Interviewer: The target is a bacterial mRNA interferase, with this sequence: MKRGEVWWVNFDPSIGGEIQKQRPAIIVSNDASNQYLNRLQVIPLTSRVDRVYPSEAVIRINRRQSKAMADQLTTVSKKRLVNRMGKLSGSDLAKVEHAIMIQLGLMEIPQ

The starting design is a 70-residue minibinder: SEEDIFSLFIAIGDPDLTKEETVADIREVEREFGLSDERIREGKRIMLAIVSDPEQKRFISEAVEEYLAS

Predicted starting complex, target first:
Amino acid sequence: MKRGEVWWVNFDPSIGGEIQKQRPAIIVSNDASNQYLNRLQVIPLTSRVDRVYPSEAVIRINRRQSKAMADQLTTVSKKRLVNRMGKLSGSDLAKVEHAIMIQLGLMEIPQ
Amino acid sequence: SEEDIFSLFIAIGDPDLTKEETVADIREVEREFGLSDERIREGKRIMLAIVSDPEQKRFISEAVEEYLAS
Repeated sequence: MKRGEVWWVNFDPSIGGEIQKQRPAIIVSNDASNQYLNRLQVIPLTSRVDRVYPSEAVIRINRRQSKAMADQLTTVSKKRLVNRMGKLSGSDLAKVEHAIMIQLGLMEIPQ
Repeated sequence: SEEDIFSLFIAIGDPDLTKEETVADIREVEREFGLSDERIREGKRIMLAIVSDPEQKRFISEAVEEYLAS
């Protein structure tokens, strides 16, 4: 389980506006943390790419477009990770990193 | 490689899509990888073994069956 890998993740049970169901997600926590802790930080994906907000990134997994939703950045137990599906390119991971910084207020929102 | 199966998982397993959108995405994956109906049925079987939510399982089955019937 390493940074930039895409996994099938079970987000249920969840509450309110939290991400729900099983879906692909990107591991975004650092690899030292990923190695030593029983939990990770992930960003869930959706195939809905028709509208892309500044805290979202369009990326490609196995030649298919997906949208990373940095507003749904969350900590999950490693037990929620079901199946490894692949790994992002370095350029696509950089797009996700940019969306995270916008979401967390670490960078200006483009006008 | 399993790239075709994983692409199929993304198409079949997205809970944000309608059945019509899911069927269209299955068709796109089929065109991209040259999938047979048998390969798509295999992907369905694997996905149903991974997914735990009964509603999501039903949606997956219905979408793949609709694709195969088209």

Designer: All the structures and binding effects here are computed rather than measured.

Interviewer: If we make E32N in the binder's second helix, do we lose affinity?

Designer: No, predicted affinity is kept. E32 packs against target R63 and forms a salt bridge with it. Neutral asparagine makes a backbone hydrogen bond to that arginine instead, suggesting that the charge pair is dispensable. The starting design remains the incumbent.

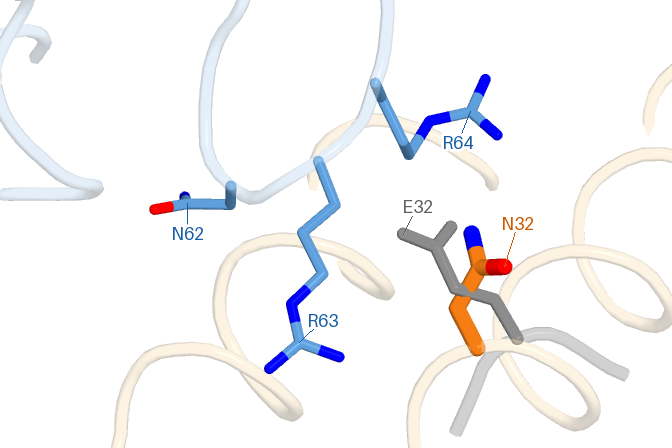
E32N near target N62, R63 and R64, with the old side chain gray, the new one orange and target residues blue. Each close-up shows one of several predicted models, with close polar atoms joined by dashes; the text goes by what most predictions agree on, which may be fewer bonds.

Interviewer: True or false: the E32D variant and the incumbent bind about equally.

Designer: True, in the predictions. Aspartate keeps the negative charge but is shorter, and it too trades the packing and salt bridge with target R63 for a backbone hydrogen bond. We keep E32.

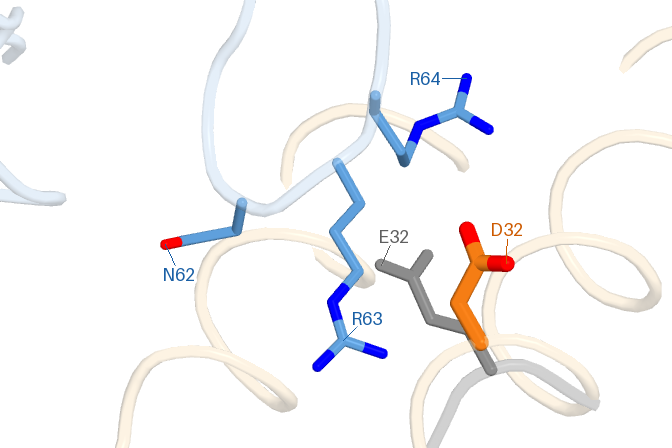
E32D near target N62, R63 and R64.

Interviewer: What about I10M, in the first helix? Worth it?

Designer: Probably, yes: a large gain in binding is predicted. Isoleucine packs against target I61 and M85, while methionine lies against I61, N62 and R64. Along the same helix, binder F6 and S7 gain packing with target N62, and binder E3 with target R63. A longer, flexible, unbranched side chain may let the helix settle more snugly. This candidate becomes the incumbent.

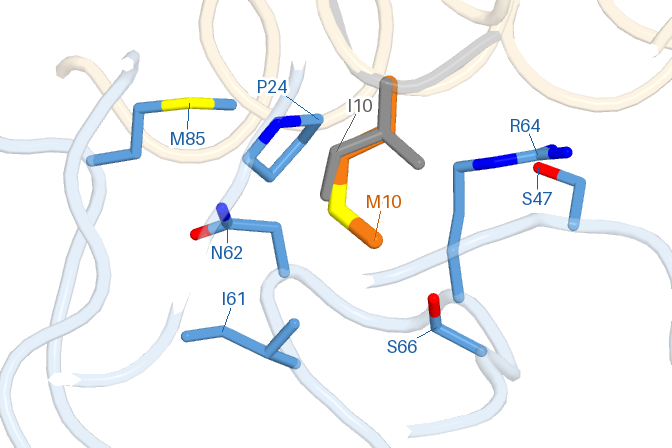
I10M among target residues including I61, N62, R64 and M85.

Interviewer: Is F33E, in the second helix, bad news for binding?

Designer: Yes, predicted binding falls. The phenylalanine ring rests against target R63. Glutamate forms a salt bridge there instead, but binder E3 loses its own salt bridge and packing with that arginine. The new charge may merely compete for a partner while giving up the ring's broad surface. F33 stays.

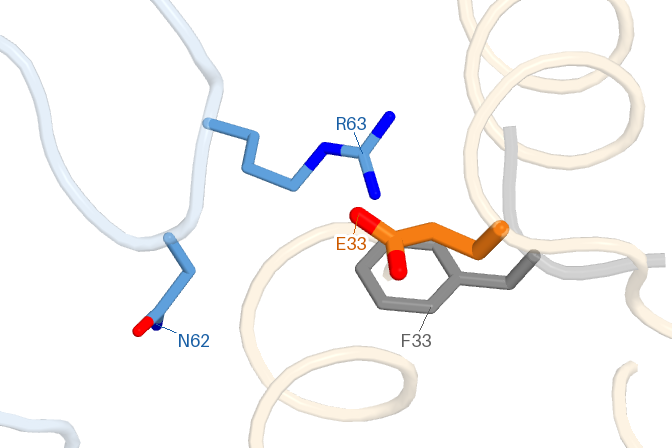
F33E beside target N62 and R63.

Interviewer: Do we lose affinity with L17M, in the loop after the first helix?

Designer: No, the prediction is that we gain it. Leucine packs against target S47, and methionine reaches R48 as well. The extra length probably helps, since the hydrocarbon part of an arginine makes a good surface for a nonpolar neighbor. L17M joins I10M in the incumbent.

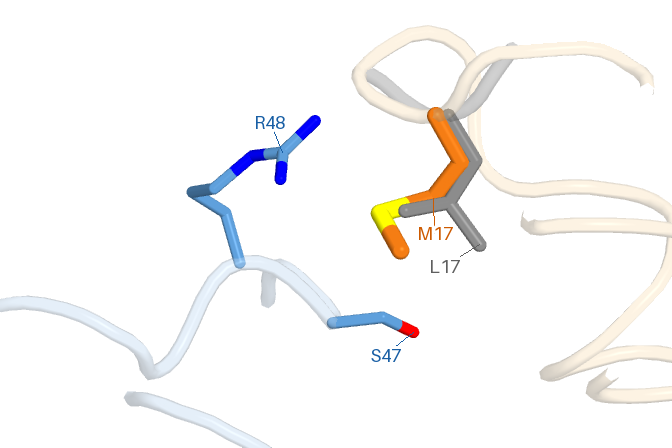
L17M beside target S47 and R48.

Interviewer: I claim that P15E, in the same loop, binds about as well as the incumbent. True or false?

Designer: False; it is predicted to bind far worse. Proline packs against target K21 and R23. Glutamate might seem a natural partner for those positive residues, but the variant has no reliable bound arrangement, so its contacts can't be described. Proline's ring may be needed to hold the loop's shape. We keep it.

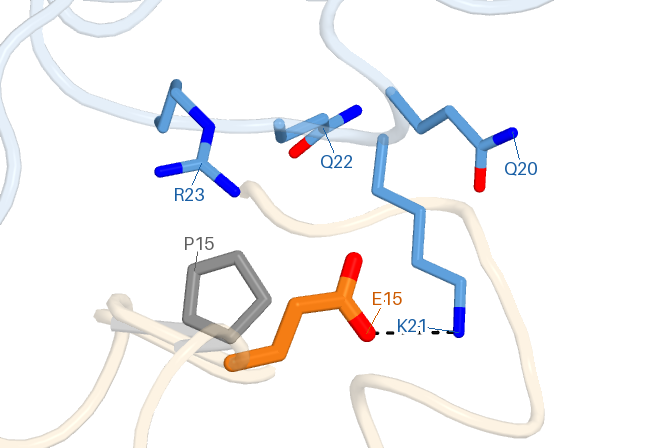
P15E near target K21, Q22 and R23.

Interviewer: Is F6L, in the first helix, worth making?

Designer: Not for binding; no real change is expected. Leucine packs against target N62 and M85, just as phenylalanine does. Nearby, binder M10 leaves target N62 for P24 and M85. Nonpolar bulk seems sufficient at position 6, aromatic or not. The incumbent keeps F6.

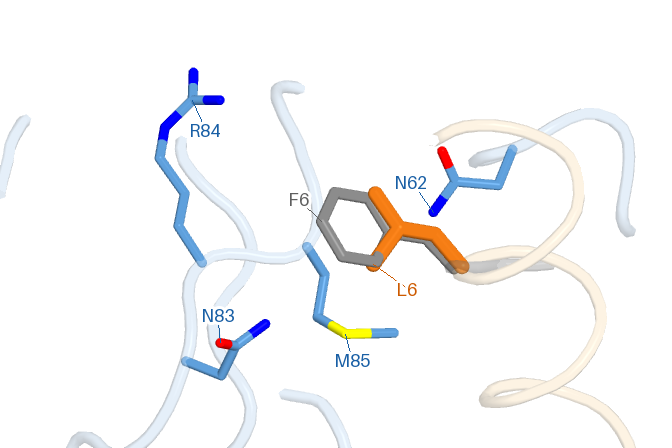
F6L near target N62, N83, R84 and M85.

Interviewer: Would E32Q be bad news for binding?

Designer: Neither good nor bad, as modelled. Glutamine has glutamate's length without its charge, and replaces the packing and salt bridge at target R63 with a hydrogen bond to its backbone. Binder E28 also loses its salt bridge with target R64, at no evident net cost. The mutation isn't carried forward.

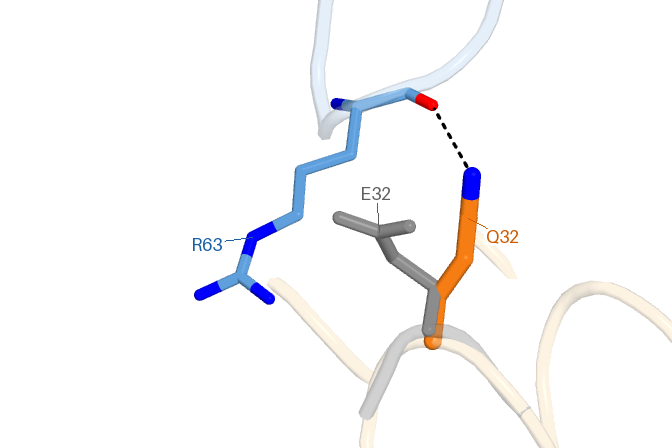
E32Q beside target R63.

Interviewer: If we make V51T, in the loop after the third helix, does affinity fall?

Designer: No, it is predicted to rise. Valine packs against target W8, whereas threonine, similar in shape but bearing a hydroxyl, only grazes W8 and Q22. Next door, however, binder I50 gains a backbone hydrogen bond to target W8, and binder M10 shifts from target N62 and R64 toward P24 and M85. The benefit may come from how the surrounding backbone sits. The incumbent takes on V51T.

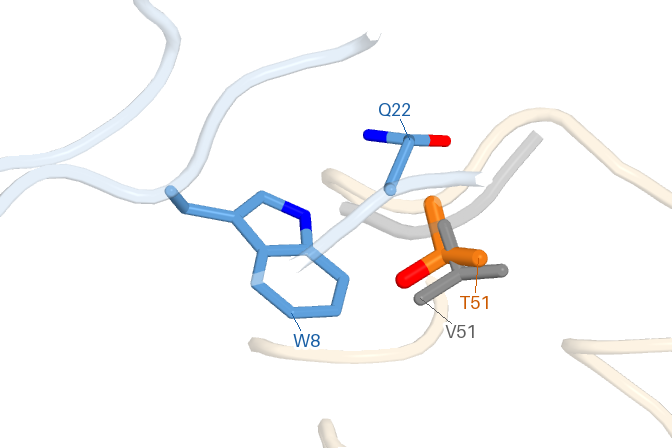
V51T beside target W8 and Q22.

Interviewer: True or false: the P15W variant roughly matches the incumbent in binding.

Designer: False; a large drop is predicted. Tryptophan keeps proline's packing against target K21 but loses R23, and binder S52 loses a hydrogen bond to target N10. New packing along the first helix doesn't compensate. Both an acid and a large aromatic fare badly here, which points to proline's compact, rigid shape. P15 stays.

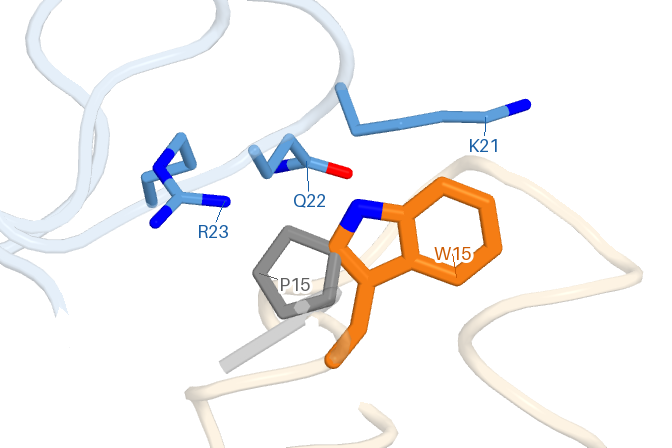
P15W near target K21, Q22 and R23.

Interviewer: I'm thinking about G13Y, at the end of the first helix. Worth it?

Designer: Probably not; predicted binding falls sharply. Glycine only brushes target W8, Q22, R23 and P24. Tyrosine packs against W8, R23 and P24 and hydrogen-bonds to the backbone of target L45 and S47. That sounds attractive, but binder D14 loses a hydrogen bond to target S47, though it gains one to T46, and binder P15 comes off target K21. The ring probably crowds the adjoining loop out of position. We keep glycine.

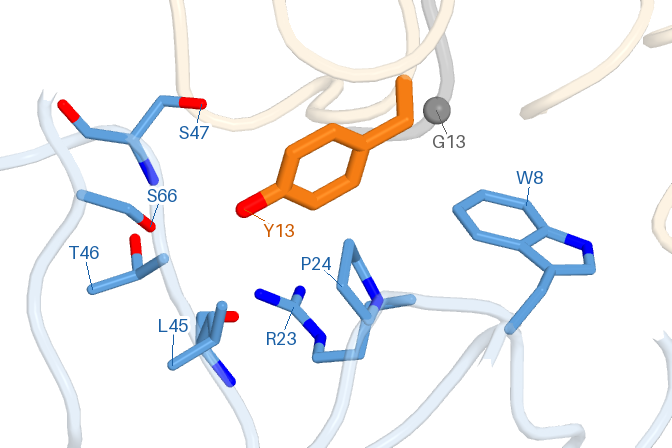
G13Y among target W8, R23, P24, L45 and S47.

Interviewer: Is Q56T, in the fourth helix, bad news for the binder?

Designer: Yes, very bad news for predicted binding. Glutamine hydrogen-bonds to the backbone of target Q22. Threonine seems too short to reach, and merely skims target K21. Binder D53 also loses its salt bridge with target K21, and binder S52 its hydrogen bond to target N10, so the glutamine may steady this whole region. It stays.

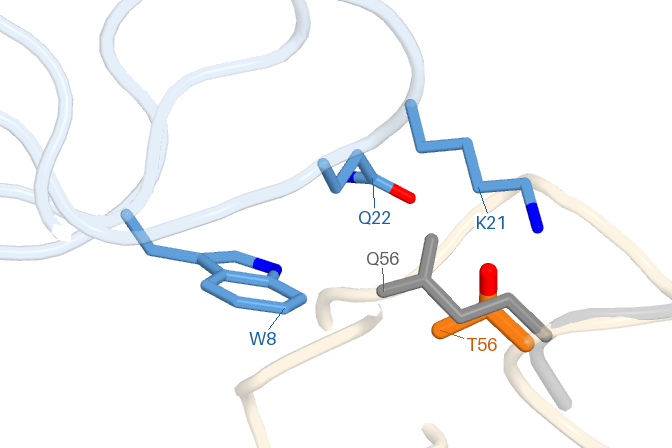
Q56T near target W8, K21 and Q22.

Interviewer: Does F9I, in the first helix, cost us affinity?

Designer: Yes, a great deal in the predictions. Both side chains pack against target M85, so that contact doesn't explain it. But binder I50 loses its backbone hydrogen bond to target W8 and its packing against target N83. Perhaps the ring supports the binder's third helix in a way the smaller, branched isoleucine can't. F9 is retained.

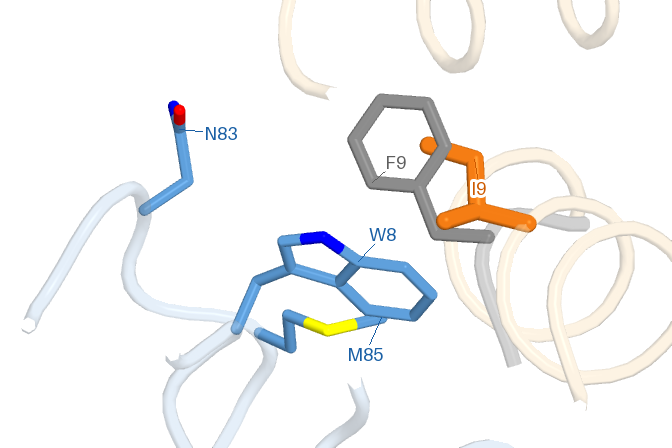
F9I near target W8, N83 and M85.

Interviewer: With V51T now in place, E32Q binds about as well as the incumbent. True or false?

Designer: True, the two are predicted to be about equal. Glutamine again gives up the packing and salt bridge with target R63, this time hydrogen-bonding to the backbone of target N62. Binder E3 gains hydrogen bonds to that asparagine as binder S7 loses hold of it. These polar contacts appear interchangeable, and the incumbent is unchanged.

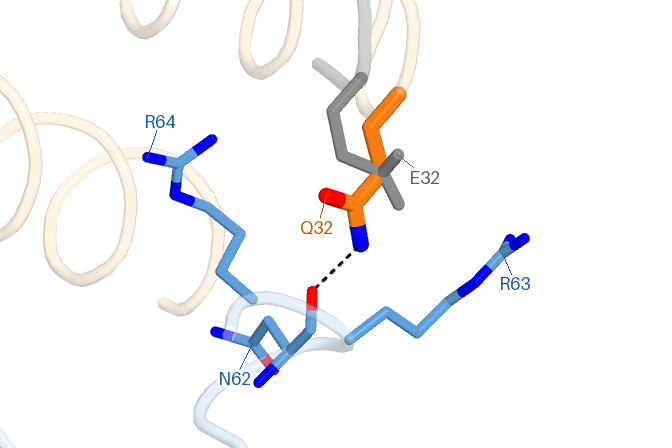
E32Q near target N62, R63 and R64.

Interviewer: Would F33H be worth it?

Designer: Probably not; weaker binding is expected. Histidine's smaller, more polar ring loses phenylalanine's packing on target R63 and scarcely reaches target N62. Binder E3 and E32 both lose their salt bridges with R63. Taken with F33E, this suggests that the position prefers a large nonpolar face. We keep F33.

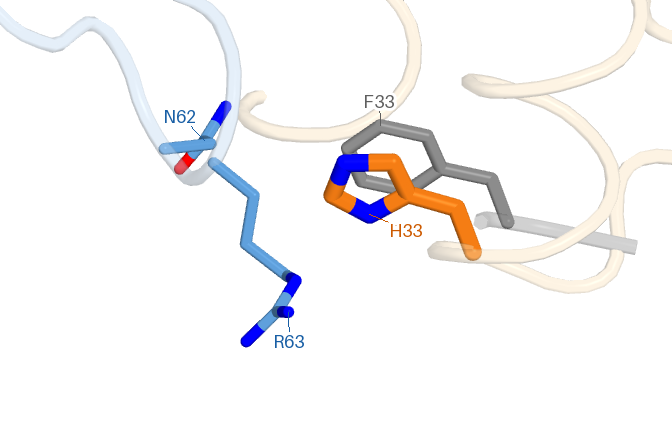
F33H beside target N62 and R63.

Interviewer: Is D25V, in the second helix, bad news for binding?

Designer: Yes, the predicted loss is large. Aspartate packs against target R64 and forms a salt bridge with it. Valine can't pair with the charge and makes only glancing contact. Binder M10 picks up packing against that arginine, but apparently can't replace the acid. Unlike the salt bridge at position 32, this one seems important, and D25 stays.

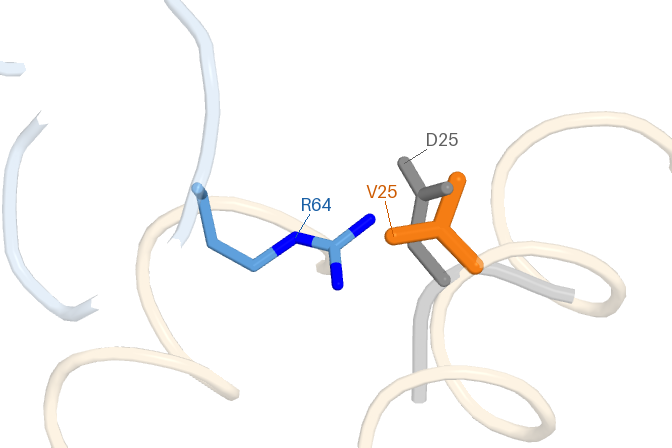
D25V beside target R64.

Interviewer: If we make E55R, in the fourth helix, do we lose affinity?

Designer: No, computed affinity holds about steady. Glutamate forms a salt bridge with target K21, while arginine hardly meets it. Even reversing the charge is tolerated, perhaps because flexible side chains can turn away into water. With nothing gained, we keep E55.

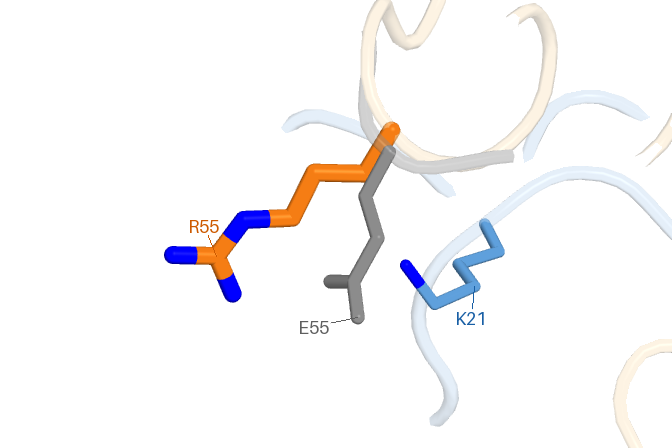
E55R beside target K21.

Interviewer: True or false: E30Q, in the second helix, leaves binding about the same.

Designer: False; the variant is predicted to bind better. Neither glutamate nor glutamine has a lasting contact with the target here. Elsewhere, binder E3 trades its salt bridge with target R63 for hydrogen bonds to target N62, binder S7 loses a hydrogen bond to that asparagine's backbone, and binder F6 gains packing against target V6. Similar shifts accompany E32Q without any benefit, so the contacts don't explain the gain. E30Q is carried forward.

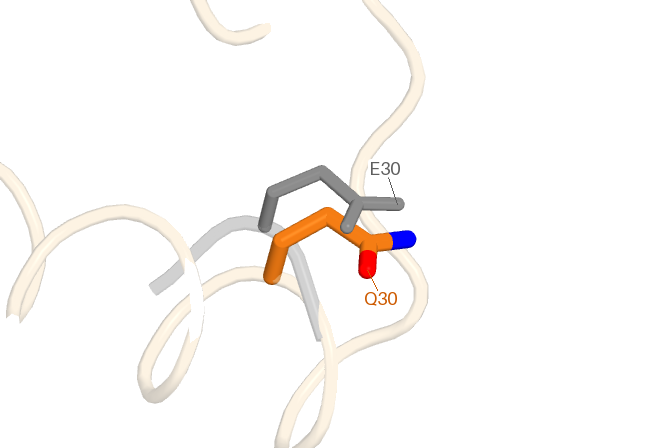
E30Q, with no target residue close enough to be drawn.

Interviewer: Which design comes out best overall?

Designer: The one combining I10M, L17M, V51T and E30Q. It is predicted to bind far better than the starting design, with a confidently modelled interface. Its sequence is: SEEDIFSLFMAIGDPDMTKEETVADIREVQREFGLSDERIREGKRIMLAITSDPEQKRFISEAVEEYLAS

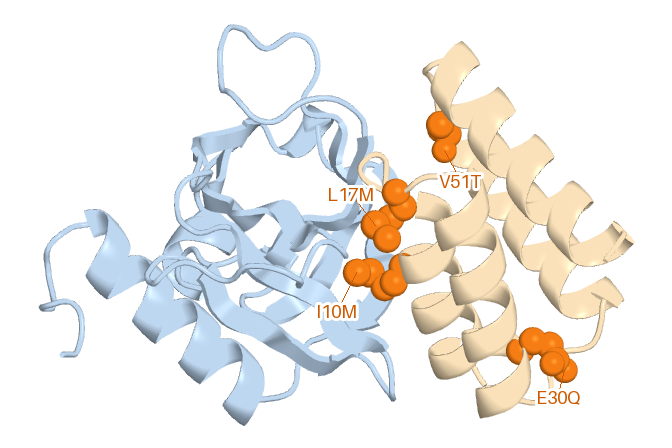
The whole final complex, with the target pale blue, the binder pale orange and the side chains that differ from the start as orange spheres.

Interviewer: What does this target want from a binder?

Designer: The predictions favor nonpolar side chains along the first helix: methionine at 10 against target P24, L45 and I61, phenylalanine at 9 against target M85, and phenylalanine or leucine at 6. They favor glycine at 13, proline at 15 against target K21 and R23, and methionine at 17 against target S47 and R48. Binder D14 and D16 supply polar contacts around target T46 and S47, though neither is tested by mutation.

In the second helix, they favor an acid at 25 for target R64, a large nonpolar ring at 33 beside target N62 and R63, and glutamine at 30, away from the interface. Further along, binder M47 and I50 cover target W8, with threonine preferred to valine at 51, and glutamine at 56 reaches the backbone of target Q22. Positions 32 and 55 tolerate losing their salt bridges.

The changes to avoid, on these predictions, are adding bulk at 13, replacing proline at 15, shrinking the side chains at 9 or 56, removing the acid at 25, and making 33 polar or charged.